The binder covers a patch of the divalent-cation tolerance protein CutA made of a glutamate-rich helix, the tryptophan-bearing loop that follows it, neighboring strands and the acidic C-terminal region. It is a 63-residue minibinder, with an N-terminal loop lying across the target's loop and strands, and two helices resting against the target's helix.

Target sequence: MGPVTTGSDIEADAVSTRSDIPRSTAAIVAELGTTTGCIEVSTATDTREAAQQLARSAVEARLVAGAQIVGPVESVFWHLGEFGVGQEWRLSLKTHISRFKELEAHLLEHHPWSNPEVSAVPIVAGSDGYLDWIRRMTDVDSDE

Starting design: SPQNPRDSPENEEWAARVRRKRRQKRAAYRRLKEALARVGGDKEARRALRREFVEEMDRISRQ

Modelled complex:
């Protein structure tokens, strides 16, 4: 039996609610994050050339609508008890949540690191044309 | 660089799990690409292959 009630409450319930965070905060974040279906995926490399290769291959594979490269940026961290600073090139990849697992695998195949950063944040809102562009460019069933 | 914790994790047992899962995910992706090439433009077959792939990726992640 499908839902017969009006829009927003049913759509929120149908999308699902995550429970790793207290209900009120988690429910709000999940509902906002799932309303567009669009996400920004982040990764980074230690050379500009590797970032360029990742960006191009992901766009060519239609796994992302677009990619931006920002760098150099400083990376600050602890490793093996030593305080470290390095240079990285950050990638911002725009896609639809339905492509995330394929994109993750693509990045793991092409990324020079064994444990690269691959993380996603929801695009909670955006202009219609921009969000439609993301959906259209990454839709596996599209005639594009 | 051995100083990048994302590439050179401190815990050897954890690092081994990460490398194993990476190999498994790469292999799963290779199989998906090959299967998609075989079925061509059949949309129903392609959607089924992608569903199986996502399930396999989730299974690997839970290891």
């Amino acid at each position: 039996m499908g839902p017969v009630t009006t829009g927003s409450d049913i759509e929120a319930d149908a999308v699902s609610t995550r429970s790793d965070i207290p209900r009120s905060t988690a429910a709000i974040v999940a509902e906002l994050g799932t309303t567009t279906g669009c996400i920004e995926v982040s990764t980074a490399t230690d050379t500009r050339e590797a970032a360029q290769q990742l960006a191009r291959s992901a766009v060519e594979a239609r796994l992302v609508a677009g990619a931006q490269i920002v760098g150099p940026v400083e990376s600050v961290f602890w490793h093996l008890g030593e305080f470290g600073v390095g240079q990285e090139w950050r990638l911002s990849l725009k896609t639809h949540i339905s492509r995330f697992k394929e994109l993750e695998a693509h990045l793991l195949e092409h990324h020079p690191w064994s444990n690269p950063e691959v993380s996603a944040v929801p695009i909670v809102a955006g202009s219609d044309g921009y969000l439609d562009w993301i959906r259209r460019m990454t839709d596996v069933d599209s005639d594009e | 660089s051995p100083q990048n914790p994302r590439d050179s994790p401190e815990n050897e047992e954890w690092a081994a799990r990460v490398r194993r899962k990476r190999r498994q995910k790469r292999a799963a992706y290779r199989r998906l690409k090959e299967a998609l090439a075989r079925v061509g433009g059949d949309k129903e077959a392609r959607r089924a292959l992608r569903r199986e792939f996502v399930e396999e990726m989730d299974r690997i992640s839970r290891q």

All structures and effects described here were predicted, and none was measured. Each candidate was made from the template, meaning the best design up to that point.

Pro2Lys+Asn11Asp+Ser61Asp increased predicted affinity and became the template. Binder positions 2 and 11, in the loop, had no lasting contact before or after. In helix 2, Ser61 had only grazed target Lys101, whereas Asp61 formed a salt bridge with it, plausibly outweighing the nearby like charge of target Glu104.

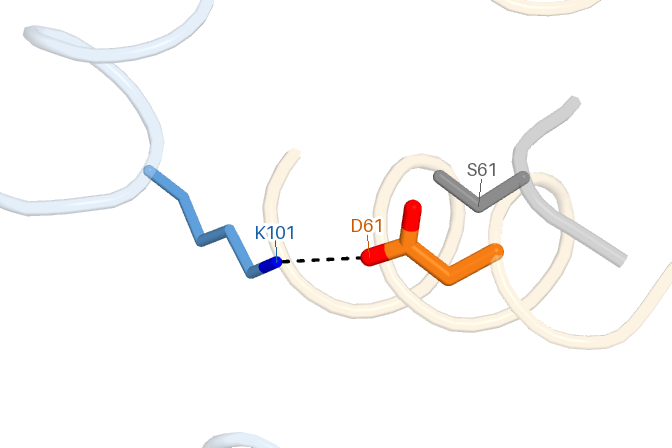
Ser61Asp beside target Lys101, with the old side chain gray, the new one orange and target residues blue. Only one of the repeated predictions is pictured each time, with dashes for its possible hydrogen bonds; a bond that most other predictions lack is treated as absent in the text.

Tyr29Phe+Arg50Gln+Phe53Leu gave a far poorer predicted binder that could not be placed reliably. The mutations removed the helix 1 hydroxyl that hydrogen-bonded to target His106 and, in helix 2, the charge paired with target Glu102 and the ring resting on target Lys101 and Glu102.

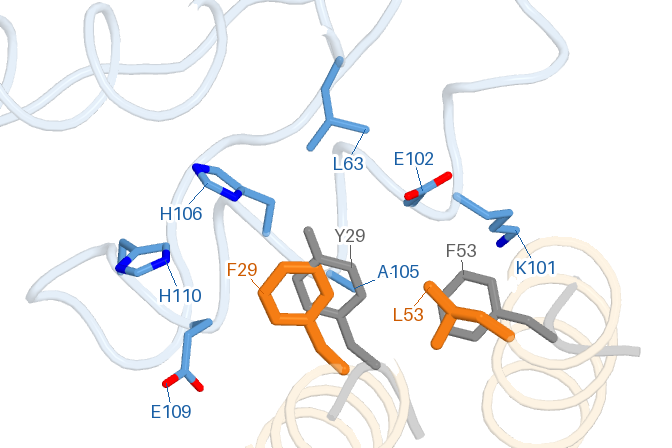
Tyr29Phe and Phe53Leu near target Lys101, Glu102 and His106.

Arg26Val+Asp58Ser was computed to be favorable and was carried forward. In helix 1, Val26 kept the arginine's contacts with target Leu108 and Glu109, while binder Arg30 gained a salt bridge to that glutamate. A compact hydrophobic side chain may suit the leucine well enough to offset the loss of binder Asp58's bonds to target Lys101 and Thr25.

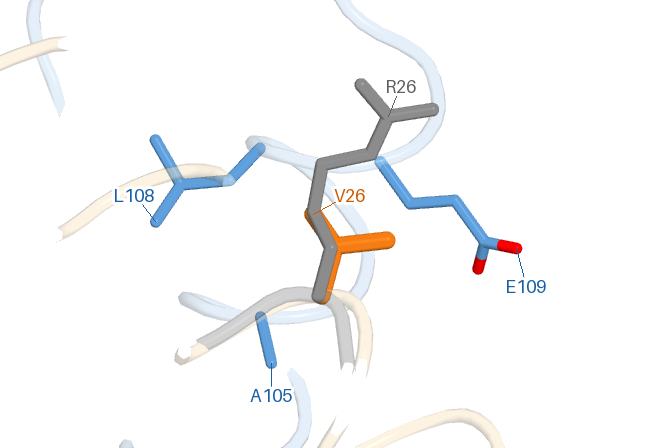
Arg26Val near target Ala105, Leu108 and Glu109.

With Arg22Tyr+Arg30Tyr, both in helix 1, predicted affinity decreased sharply. Binder Arg22 had hydrogen-bonded to the backbone of target Leu108 and His111; the tyrosine bonded to target Asn115 instead. Tyr30 traded the salt bridge to target Glu109 for a hydrogen bond. The binder shifted, and its Arg6 lost hold of target Trp113, Asn115 and Glu117.

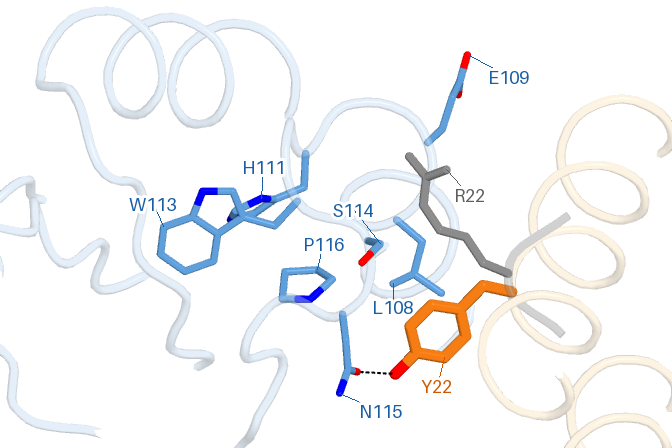
Arg22Tyr near target Leu108, His111 and Asn115.

Gln3Glu+Asn4Gly+Arg30Ile was expected to be a stronger binder and became the template. Glu3 hydrogen-bonded to target His79, and the backbone of binder Lys2 paired with that of target Pro112 and Ser114. Gly4 gave up most of the contact with target Trp113, but its flexibility may have let the loop settle. The gain came despite Ile30 forfeiting the salt bridge to target Glu109.

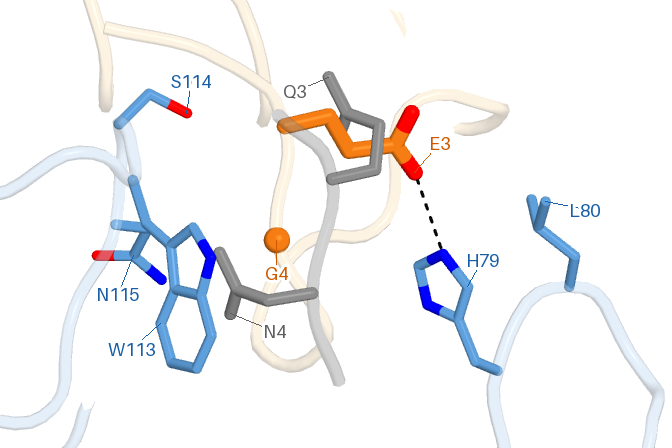
Gln3Glu and Asn4Gly near target His79, Trp113 and Ser114.

Arg19Gly+Arg22Lys+Lys25Ile, all in helix 1, was computed to be strongly unfavorable. Position 19 had little contact to lose, but Lys22 bonded to the target backbone at Trp113 rather than Leu108, and Ile25 could not keep the salt bridge to target Glu104. The binder moved, and its Lys2 and Glu3 lost their hydrogen bonds.

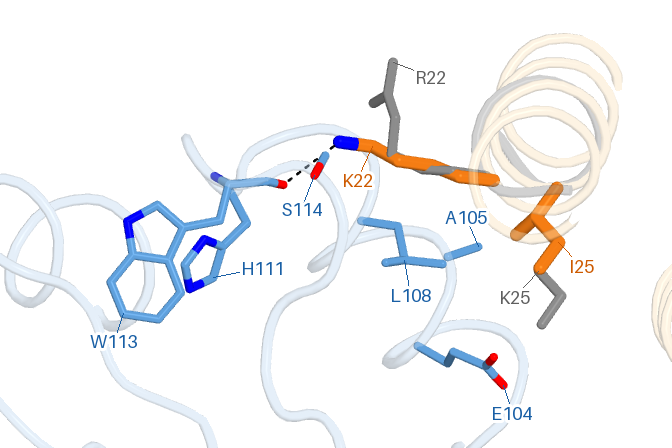
Arg22Lys and Lys25Ile near target Glu104, Leu108 and Trp113.

Ser1Gly+Lys2Pro+Phe53Leu made a much poorer predicted binder. Proline has no backbone NH, which may explain why position 2 no longer paired with target Pro112 and Ser114. The smaller Leu53 still reached target Glu102 but not Lys101.

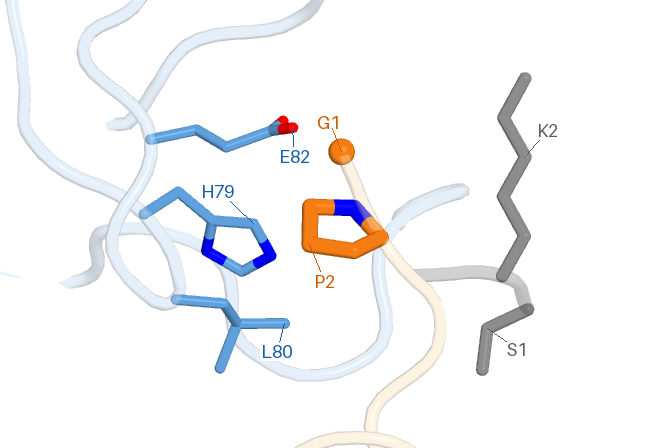
Lys2Pro and Ser1Gly near target His79 and Leu80, with the template laid onto the candidate's pose.

For Ser1Ile+Arg22Ile+Tyr29Gln, predicted affinity decreased greatly, and no dependable binding mode emerged. Isoleucine cannot donate arginine's hydrogen bond to the backbone of target Leu108, and glutamine lacks the ring that had covered target Glu102, Ala105 and His106, so either loss could have contributed.

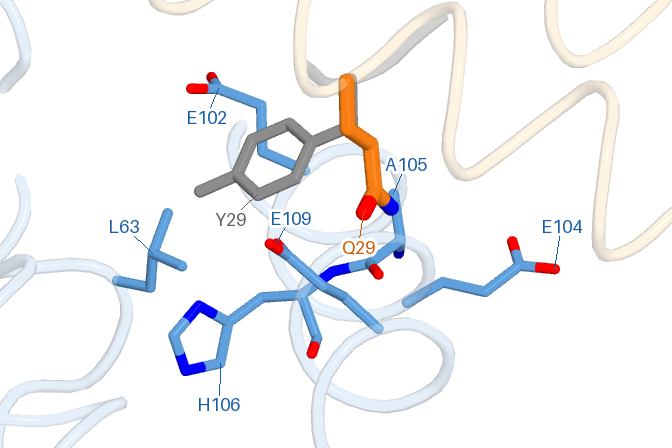
Tyr29Gln, laid onto the template's pose, near target Glu102, Ala105 and His106.

Lys2Phe+Lys25Asn was expected to be a much weaker binder. Phe2 came away from the target loop, and binder Glu3 and Asp7 lost their hydrogen bonds to target His79. Short, neutral Asn25 gave up the salt bridge to target Glu104 and only brushed target Leu108.

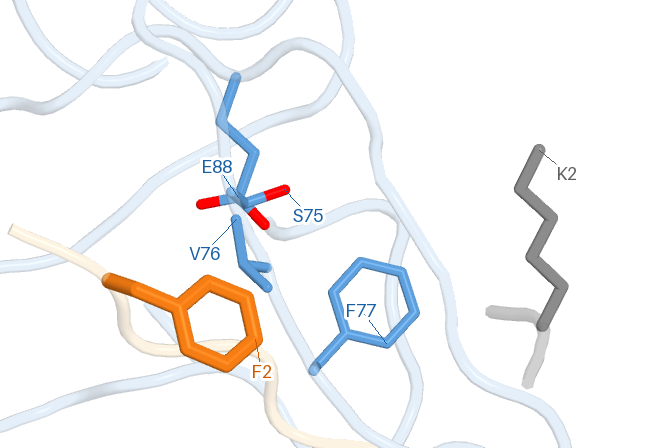
Lys2Phe near target Phe77 and Glu88, with the template laid onto the candidate's pose.

Lys2Pro+Gly4Asn+Val26Arg, restoring three starting residues, was computed to be highly unfavorable. Asn4 regained target Trp113, but the backbone pairing at position 2 disappeared, as did binder Arg6's bonds to target Asn115 and Glu117. Arg26 kept contact with target Glu109 but not Leu108.

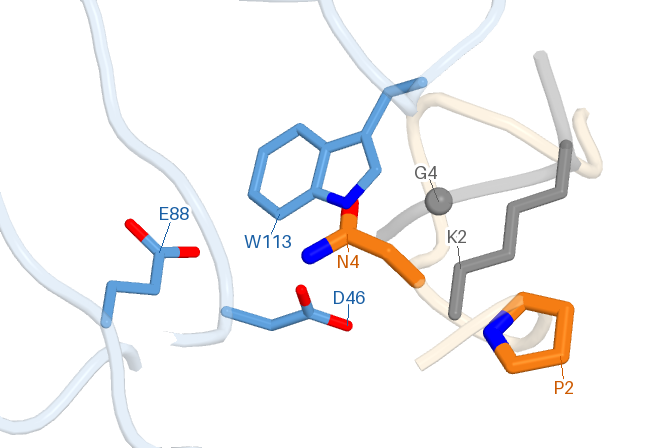
Lys2Pro and Gly4Asn near target Glu88 and Trp113, with the template laid onto the candidate's pose.

Lys2Val+Arg47Lys left predicted affinity about the same, so the template was kept. Val2 preserved the pairing with target Pro112 and Ser114, suggesting that the backbone here matters more than the charge. In helix 2, Lys47 lost the salt bridge to target Asp141, while binder Arg46 gained one to target Asp143, perhaps compensating.

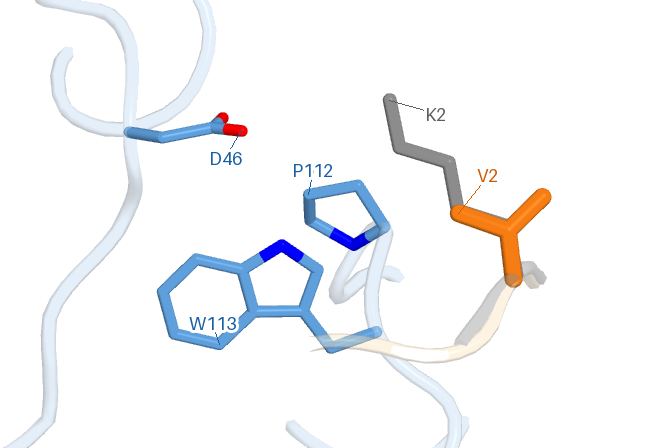
Lys2Val near target Asp46, Pro112 and Trp113.

Glu3Phe+Gly4Tyr+Lys43His yielded a poorer predicted binder. Tyr4 leaned on target Trp113, but Phe3 lost the hydrogen bond to target His79, and binder Lys2 let go of target Pro112 and Trp113, possibly crowded out by the rings. In helix 2, His43 touched target Asp141 as the lysine had.

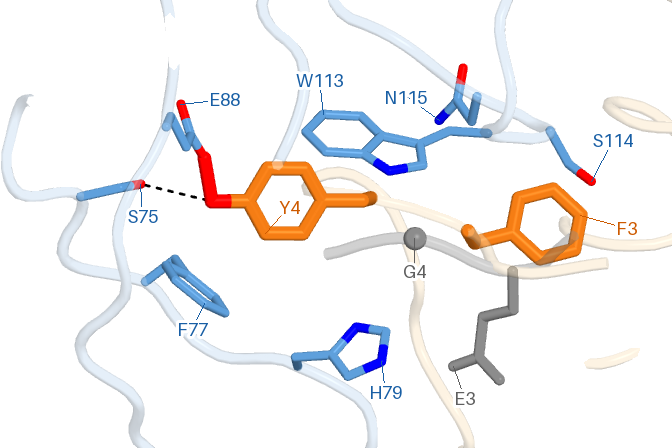
Glu3Phe and Gly4Tyr near target His79 and Trp113.

Arg6Asn+Arg22Tyr+Met57Tyr decreased predicted affinity steeply and left the binder's placement uncertain. It removed the loop charge that paired with target Glu88 and Glu117, replaced the arginine bonded to target Leu108, and put a rigid ring where helix 2's pliable methionine had fitted against target Lys101, Glu104 and Ala105.

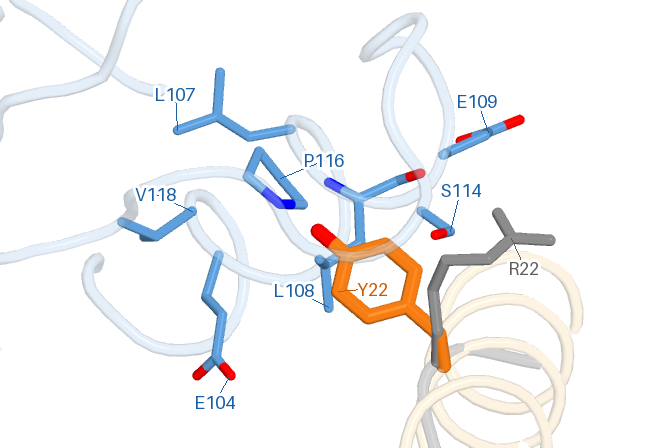
Arg22Tyr, laid onto the template's pose, near target Leu108 and Ser114.

The candidate carrying Arg6Tyr+Arg19Thr+Val26Ser was expected to be a far weaker binder. Tyr6 stayed against target Trp113 and hydrogen-bonded to target Glu88, but a neutral ring probably substitutes poorly for salt bridges at this acidic spot. Ser26 exchanged packing on target Leu108 for a hydrogen bond to target Glu109, which lost its salt bridge with binder Lys33.

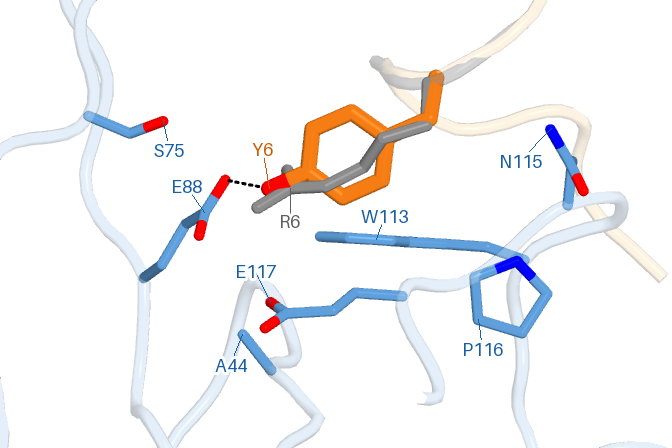
Arg6Tyr near target Glu88, Trp113 and Glu117.

Ser1Phe+Pro9Asp+Arg22Leu was computed to be very unfavorable, with no trustworthy model of the complex. Aspartate put a charge where proline had rested on target Leu80, and Leu22 had no side-chain donor for the target backbone. Both are plausible causes.

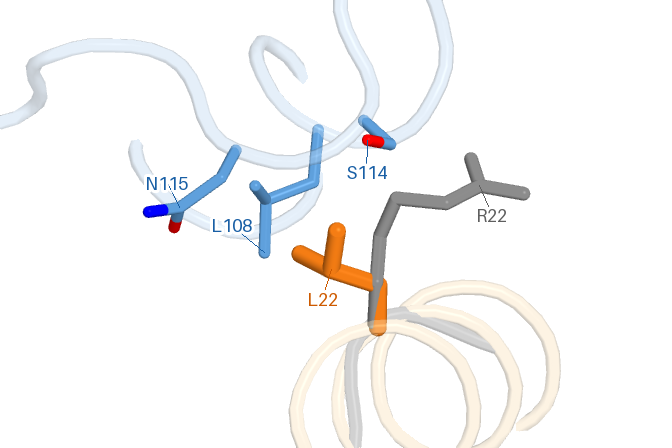
Arg22Leu, laid onto the template's pose, near target Leu108, Ser114 and Asn115.

With Glu3Met+Glu10Pro+Phe53Tyr, predicted affinity decreased. Met3 lay against target Leu80 instead of bonding to target His79, and Pro10 lost only a marginal loop contact. Tyr53 added a hydrogen bond to the backbone of target Lys101, but binder Met57 lost target Glu104 and Ala105, hinting at little room for the hydroxyl.

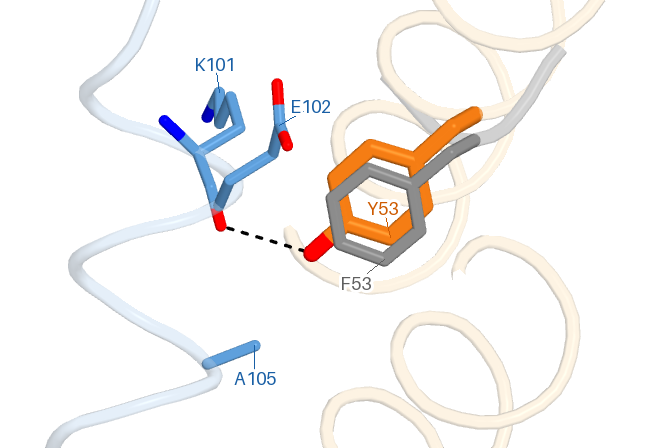
Phe53Tyr near target Lys101, Glu102 and Ala105.

Glu3Asp+Arg19Lys+Lys33Ala was a far poorer predicted binder, and its position on the target remained unresolved. Alanine removed helix 1's salt bridge to target Glu109, and the shorter Asp3 may have fallen short of target His79, although no new contacts were available to confirm this.

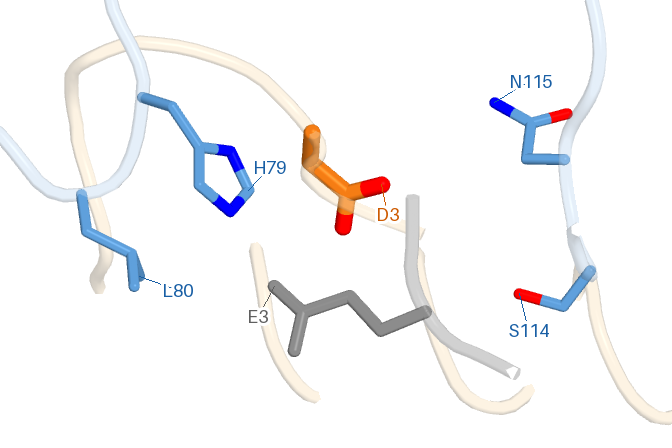
Glu3Asp, laid onto the template's pose, near target His79 and Leu80.

Glu10Ile+Arg47Tyr+Phe53Gln was computed to be markedly unfavorable. Tyr47 lost the salt bridge to target Asp141, and polar Gln53 only skimmed target Lys101 and Glu102, whose aliphatic stems probably prefer a ring. In the binder loop, Arg6 slipped off target Trp113 and Asp7 lost its bond to target His79.

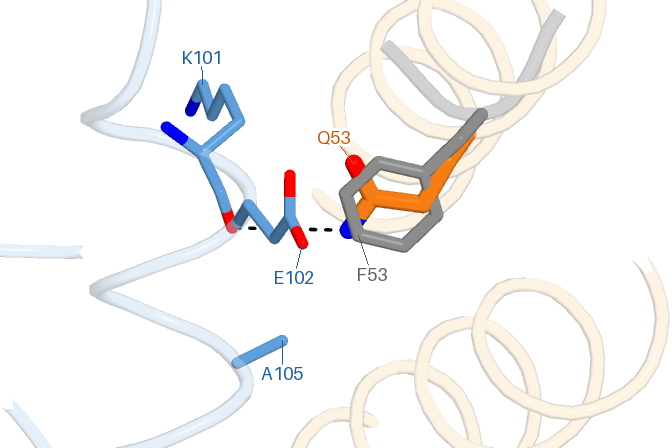
Phe53Gln near target Lys101, Glu102 and Ala105.

The best design therefore carried Pro2Lys+Gln3Glu+Asn4Gly+Asn11Asp+Arg26Val+Arg30Ile+Asp58Ser+Ser61Asp. It was expected to be a far stronger binder than the starting design, and its interface was modelled with confidence.

Final design: SKEGPRDSPEDEEWAARVRRKRRQKVAAYIRLKEALARVGGDKEARRALRREFVEEMSRIDRQ

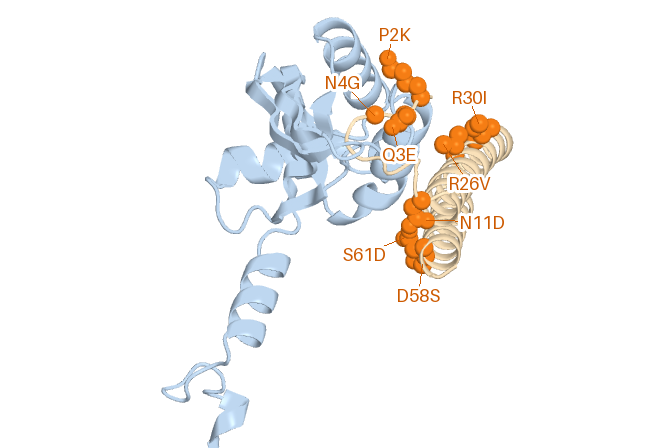
The final complex, with the target pale blue, the binder pale orange and side chains that differ from the start as orange spheres.

Because mutations always came in groups, the preferences at single positions are inferences. The predictions favor a binder loop that lies close along the target, with backbone pairing from position 2 to target Pro112 and Ser114, glutamate at 3 for target His79, glycine at 4, and arginine at 6 for target Glu88 and Glu117. Lysine or valine served at position 2, whereas proline and phenylalanine did not pair.

In binder helix 1, they favor arginine at 22 to bond to the target backbone, lysines at 25 and 33 for target Glu104 and Glu109, a compact hydrophobic residue at 26 against target Leu108, and tyrosine at 29 over target Ala105 and His106. In helix 2, they favor phenylalanine at 53 and methionine at 57 against the target helix, flanked by arginine at 50 for target Glu102 and aspartate at 61 for target Lys101. The salt bridges from binder positions 30, 47 and 58 appeared dispensable or replaceable.

The predictions argue against crowding the binder's N-terminus with aromatic rings, neutralizing its charges at 6, 25 or 33, or replacing its Arg22, Tyr29 or Phe53, since every candidate that changed one of those three, even conservatively, was a poorer predicted binder.